The target is a two-component system response regulator from Bacteroidota.

Target sequence: MEILVIDDKQSLSELVAQFLGQSYQVTTKENGLEALTWLQKGNLPDLIITDLEMPEMDGFVFIEKVKGSGLFSDIPIIVLSCRESSADRIKCLKLGAQDYMVKPFNPEELLIRVDKLIMQ

Starting nanobody, numbered sequentially rather than by an antibody scheme: QVQLQESGGGLVQAGGSLRLSCAASGFTFSIPIVGWYRQAPGKEREFVAAIFSDGTIFYADSVKGRFTISRDNAKNTVYLQMNSLKPEDTAVYYCAALVEEGGRLPDYWGQGTQVTVSS

The structures and binding effects described here may be plausible, but all are computed and none is measured.

## Variant 1

Phe52→Tyr and Ala96→Met replace a binder ring resting on target Leu15 and Pro107 and a methyl group grazing target Ser11. Applied to the starting design, our first baseline, they are predicted to disfavor binding strongly. No reliable pose emerges, so crowding by the larger side chains is only a guess.

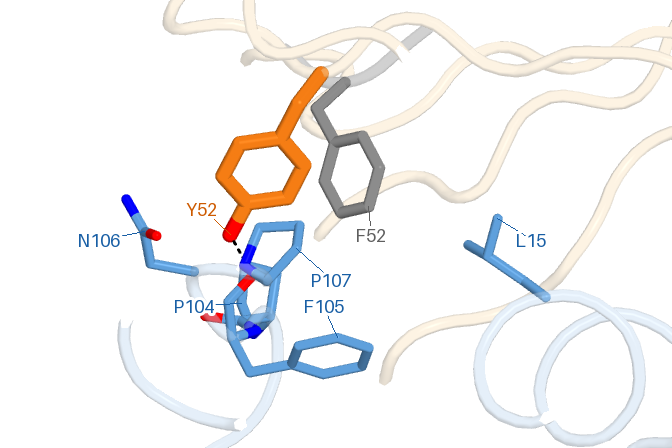
Phe52→Tyr near target Leu15 and Pro107, with the old side chain gray, the new one orange and target residues blue. These views use one predicted model apiece and draw its polar contacts as dashes; a bond that most other predictions lack is treated as absent in the text.

## Variant 2

Pro32→Thr changes the binder's contact with target Pro104, while Ala50→Val enlarges a residue just reaching target Leu15. Predicted binding strength is lower than for the baseline. The binder cannot be placed with confidence, leaving the cause open.

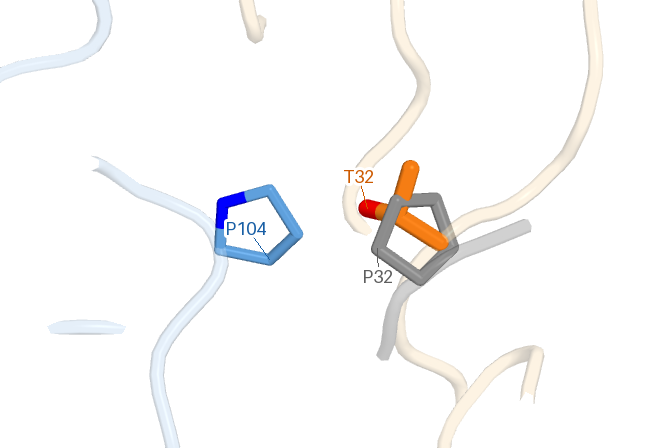
Pro32→Thr beside target Pro104.

## Variant 3

Ile33→Thr, Asp54→Glu and Gly103→Ala alter binder residues with little contact: Ile33 brushes target Leu12 and Leu15, Gly103 brushes target Cys82, and Asp54 has no steady partner. This binder is expected to stick worse than the baseline.

Glu54 reaches target Asn106 and Pro107, but the pose shifts. Despite other new contacts, binder Pro32 and Tyr37 lose their packing, which may outweigh the gains.

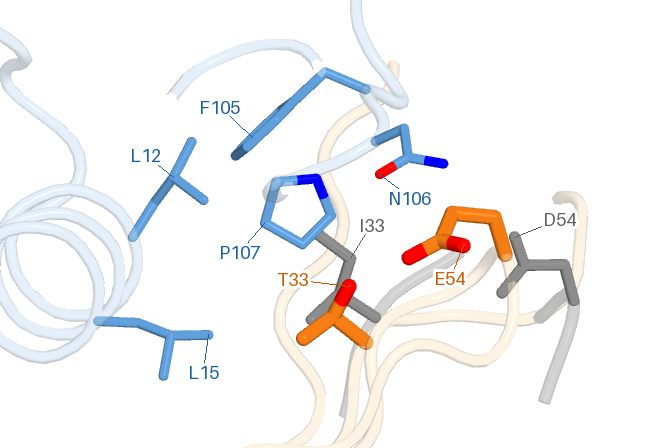
Asp54→Glu and Ile33→Thr with target Leu12, Leu15, Asn106 and Pro107.

## Variant 4

Pro32→Leu and Leu105→Gln replace binder residues lying against target Pro104 and Lys103, respectively. In the prediction, this variant looks like an improvement, and it becomes the baseline.

Leu32 only skims target Pro104, while Gln105 keeps target Lys103 and adds Cys82. A polar side chain may suit that charged neighborhood better, although neither replacement is tested alone.

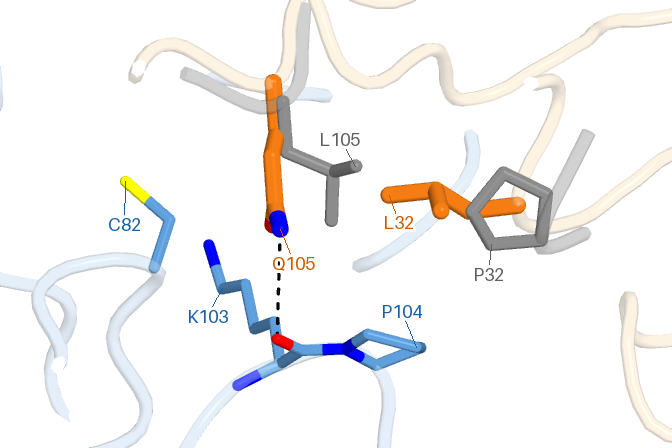
Leu105→Gln and Pro32→Leu with target Cys82, Lys103 and Pro104.

## Variant 5

Leu32→Gln and Gln105→Glu revisit those two contacts. Asp107→Glu lengthens a binder residue that hydrogen-bonds to target Ser11 and to the backbone of Gln10 and Ser11. Computed affinity roughly matches the baseline, which stays.

Gln32 meets target Pro104, and Glu107 keeps the hydrogen bonds but stops packing against target Ser11. Glu105 forms a salt bridge with target Lys103 near the acidic Asp7 and Asp51, so gains and costs may cancel.

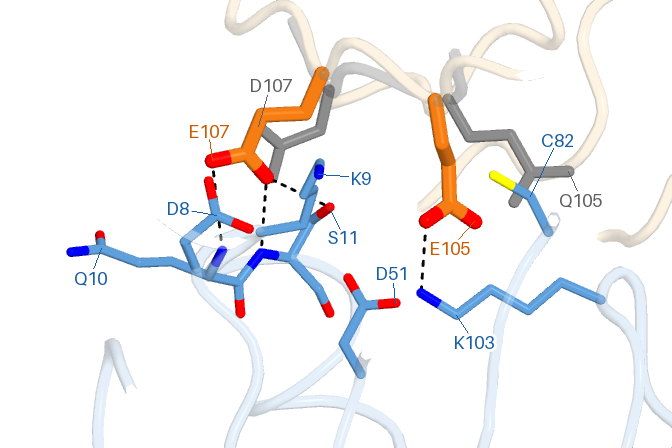
Gln105→Glu and Asp107→Glu with target Lys9, Ser11, Asp51 and Lys103.

## Variant 6

Ser53→Ile and Glu100→Arg change binder residues without steady contacts, and Phe58→Leu changes one lying on target Phe19. Applied to the baseline, they favor modelled binding, and all three are carried forward.

Arg100 pairs with target Glu84, which the old glutamate could have repelled. Leu58 touches target Leu15, Phe19 and Pro107, and Ile53 grazes target Pro104. Both charge matching and nonpolar fit may contribute.

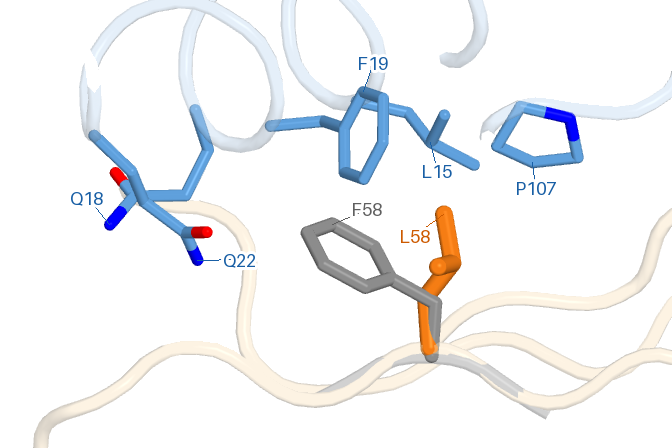
Phe58→Leu among target Leu15, Phe19 and Pro107.

## Variant 7

Phe52→Asn, Ala96→Val and Asp107→Met alter the binder's ring on target Leu15 and Pro107, its light touch on Ser11, and its hydrogen bonds to Gln10 and Ser11. Predicted binding strength falls far below the baseline. There is no trustworthy pose, but losing both aromatic packing and a good hydrogen-bond acceptor could plausibly be costly.

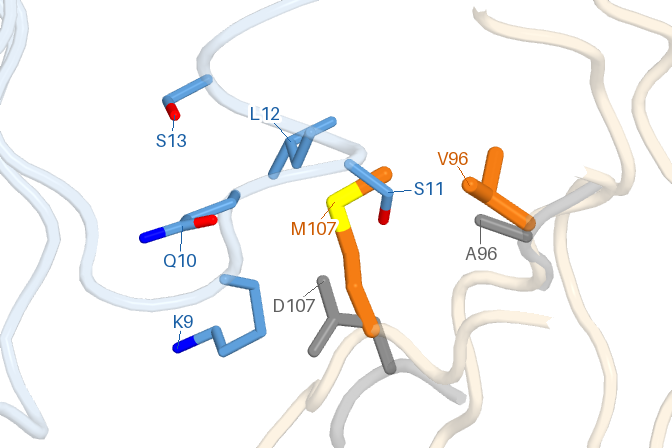
Asp107→Met and Ala96→Val laid onto the baseline pose, near target Lys9, Gln10 and Ser11.

## Variant 8

Ala50→Val and Arg104→Glu replace binder residues grazing target Leu15 and Glu53, respectively, while Asp107→Glu alters the partner of target Gln10 and Ser11. This binder is expected to stick much worse than the baseline.

Glu107 retains the hydrogen bonds, and Glu104 has no steady contact. Val50 presses on target Leu15 while binder Tyr37, Leu58 and Ala60 each lose a contact. Crowding, or repulsion from target Glu53, may be involved.

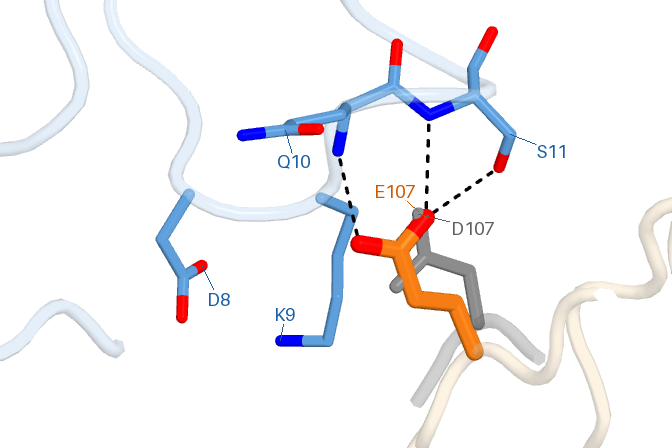
Asp107→Glu beside target Lys9, Gln10 and Ser11.

## Variant 9

Gln105→Asp shortens and charges the binder residue lying against target Cys82 and Lys103. The modelled variant looks like a step forward and becomes the baseline.

Asp105 forms salt bridges with both target Lys9 and Lys103, whereas the earlier glutamate bridged only one. That double attraction probably outweighs repulsion from target Asp7 and Asp51. Nearby, binder Arg100 gains hydrogen bonds to the backbone of target Cys82 and Lys103, and Ile53 settles onto target Pro104.

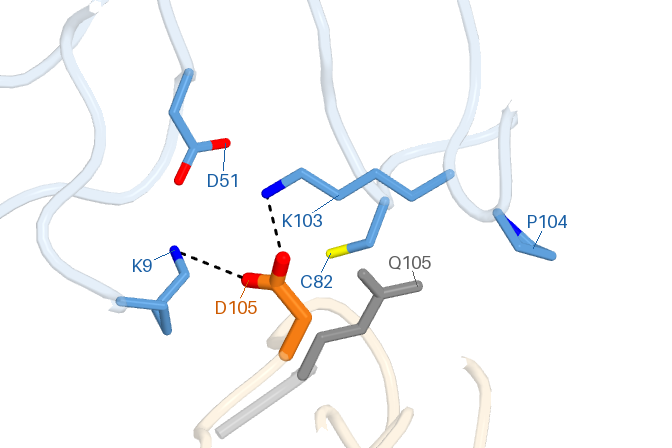
Gln105→Asp with target Lys9, Asp51, Cys82 and Lys103.

## Variant 10

Thr56→Tyr, Leu58→Asn and Asp105→Lys change the binder's light contact with target Asn106 and Pro107, its packing against Leu15 and Phe19, and its bridges to both lysines. Computed affinity drops sharply relative to the baseline.

Tyr56 hydrogen-bonds to target Glu108 and Lys105 pairs with target Glu84. These gains apparently cannot repay the lost lysine bridges and Asn58's withdrawal from target Leu15.

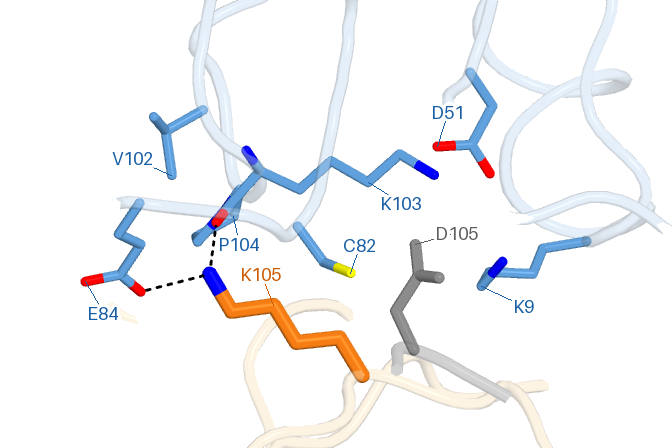
Asp105→Lys with target Lys9, Glu84 and Lys103.

## Variant 11

Leu98→Trp enlarges a binder residue tucked against target Lys9 and Leu12. Applied to the baseline, it strongly disfavors predicted binding. No dependable pose results, but the likeliest reading is that tryptophan is too bulky for this space.

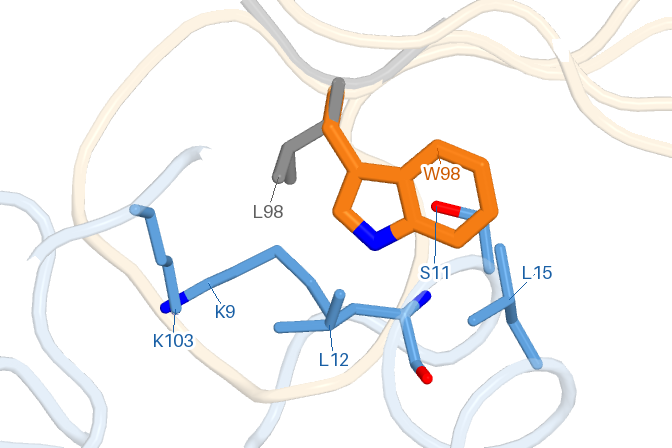
Leu98→Trp laid onto the baseline pose, near target Lys9, Leu12 and Leu15.

## Variant 12

Val34→Leu changes a binder residue with no steady contact, Arg100→Thr the partner of target Cys82, Glu84 and Lys103, and Asp107→Glu the partner of target Gln10 and Ser11. Modelled binding strength is far lower than for the baseline.

Glu107 keeps its hydrogen bonds, but neither Leu34 nor Thr100 engages the target, and binder Arg45 loses its bridge to target Glu14. Losing Arg100's interactions is a likely contributor.

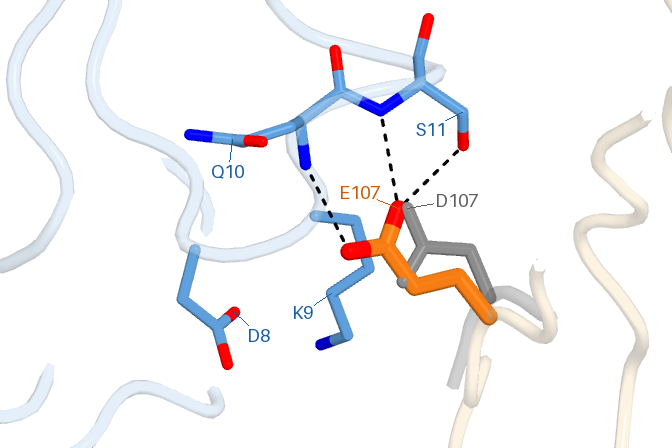
Asp107→Glu with target Asp8, Lys9, Gln10 and Ser11.

## Variant 13

Asp105→Tyr puts a neutral ring where the binder bridges target Lys9 and Lys103. This binder is predicted to stick much worse than the baseline.

Tyr105 hydrogen-bonds to the backbone of target Cys82, but both salt bridges vanish, as do binder Arg100's hydrogen bonds to the target backbone. This suggests that aspartate also helps position its loop.

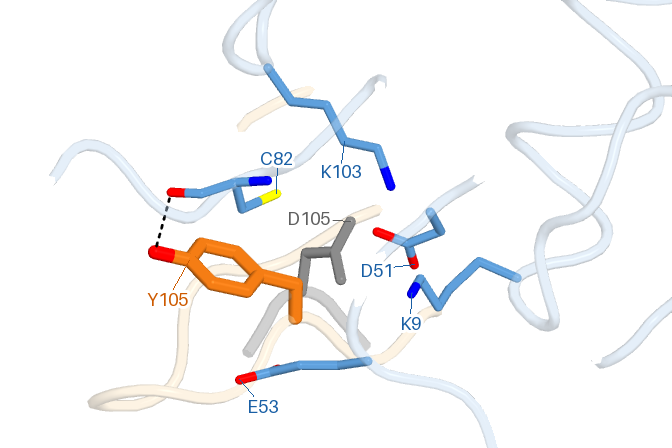
Asp105→Tyr with target Lys9, Cys82 and Lys103.

## Variant 14

Leu32→Phe alters the binder's contact with target Pro104, Phe52→Ile its packing against target Leu15, Phe105 and Pro107, and Pro106→Ile its slight touch on target Lys9. The prediction looks like a large step backward.

Phe32 gains contacts, but Ile52 scarcely reaches its patch and binder Asp105 loses the bridge to target Lys9. Poorer packing and a loop no longer stiffened by proline could both matter.

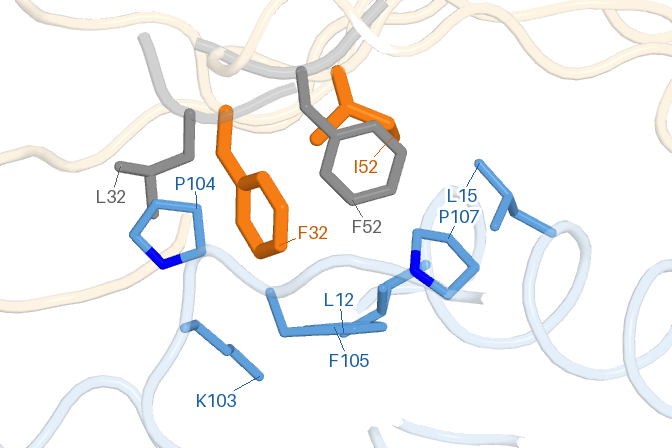
Phe52→Ile and Leu32→Phe with target Leu15, Pro104, Phe105 and Pro107.

## Variant 15

Arg104→Thr shortens a binder residue that only brushes target Cys82. Computed affinity is about level with the baseline, which is retained. Threonine makes the same faint contact, suggesting that arginine contributes little here.

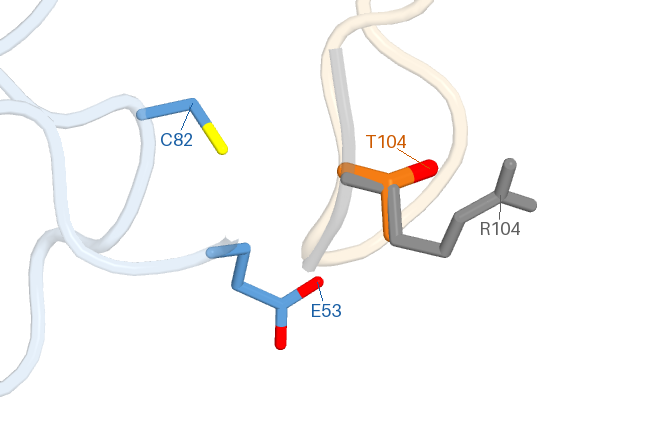
Arg104→Thr near target Glu53 and Cys82.

## Variant 16

Tyr59→Ser, Arg100→Lys and Asp107→Asn change the binder's light touch on target Gln22, its bonds to Cys82, Glu84 and Lys103, and its bonds to Gln10 and Ser11. Together they are predicted to be about neutral for binding and are not carried forward.

Ser59 makes no steady contact, Lys100 holds target Glu84 and Cys82, and Asn107 preserves aspartate's contacts. The important chemistry seems to survive.

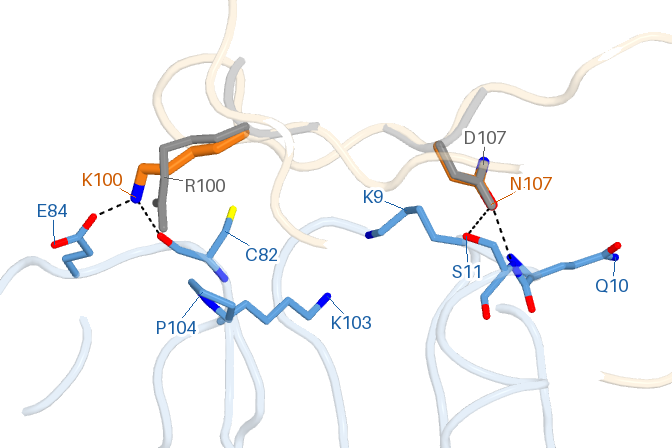
Asp107→Asn and Arg100→Lys with target Gln10, Ser11, Cys82 and Glu84.

## Variant 17

Ile53→Leu reshapes the binder residue on target Pro104, and Asp105→Gly removes the side chain bridging target Lys9 and Lys103. Expected binding strength is far below the baseline.

Leu53 loses contact, and Gly105 offers only a backbone hydrogen bond to target Lys9. The missing salt bridges are again a plausible cause, though either replacement may contribute.

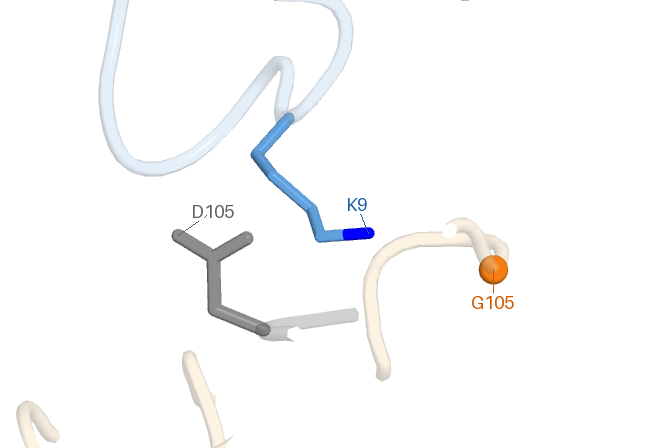
Asp105→Gly near target Lys9, with the baseline binder laid onto the new pose.

## What the target wants

The best design is variant 9, which carries Pro32→Leu, Ser53→Ile, Phe58→Leu, Glu100→Arg and Leu105→Asp. It is predicted to bind far better than the start, with a confidently modelled interface.

Final sequence: QVQLQESGGGLVQAGGSLRLSCAASGFTFSILIVGWYRQAPGKEREFVAAIFIDGTILYADSVKGRFTISRDNAKNTVYLQMNSLKPEDTAVYYCAALVREGGRDPDYWGQGTQVTVSS

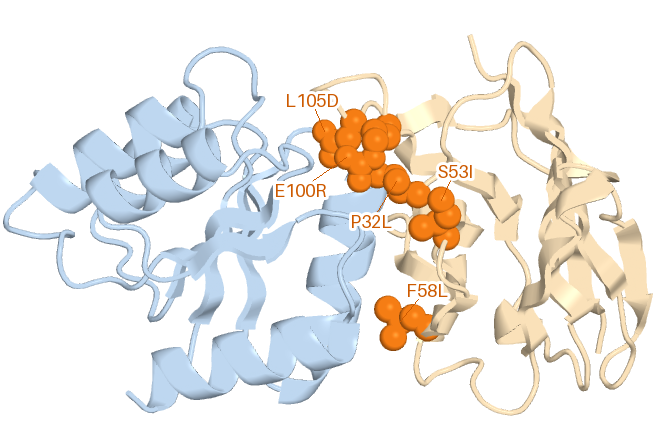
The final complex, with the target pale blue, the binder pale orange and side chains that differ from the start as orange spheres.

In the binder's CDR3 loop, the predictions favor aspartate at 105 to bridge target Lys9 and Lys103, and leucine at 98 against target Lys9 and Leu12. Less directly, combined replacements support arginine or lysine at 100 for target Glu84, and a short acceptor, aspartate or asparagine, at 107 for the backbone of target Gln10 and Ser11.

Nonpolar residues cover the neighboring patch: binder Phe52 and Leu58 share target Leu15, Phe19, Phe105 and Pro107, while binder Leu32 and Ile53 meet target Pro104. The binder's framework residues Tyr37, Arg45, Phe47, Asp61 and Trp109 line the target helix from Gln10 to Gln22, though none is varied here.

The predictions argue against tryptophan at binder position 98 and against giving up the acid at 105. Every variant that replaces Phe52 or removes the positive charge at 100 also fares much worse, always alongside other replacements. New contacts elsewhere are no assurance of recovering such losses.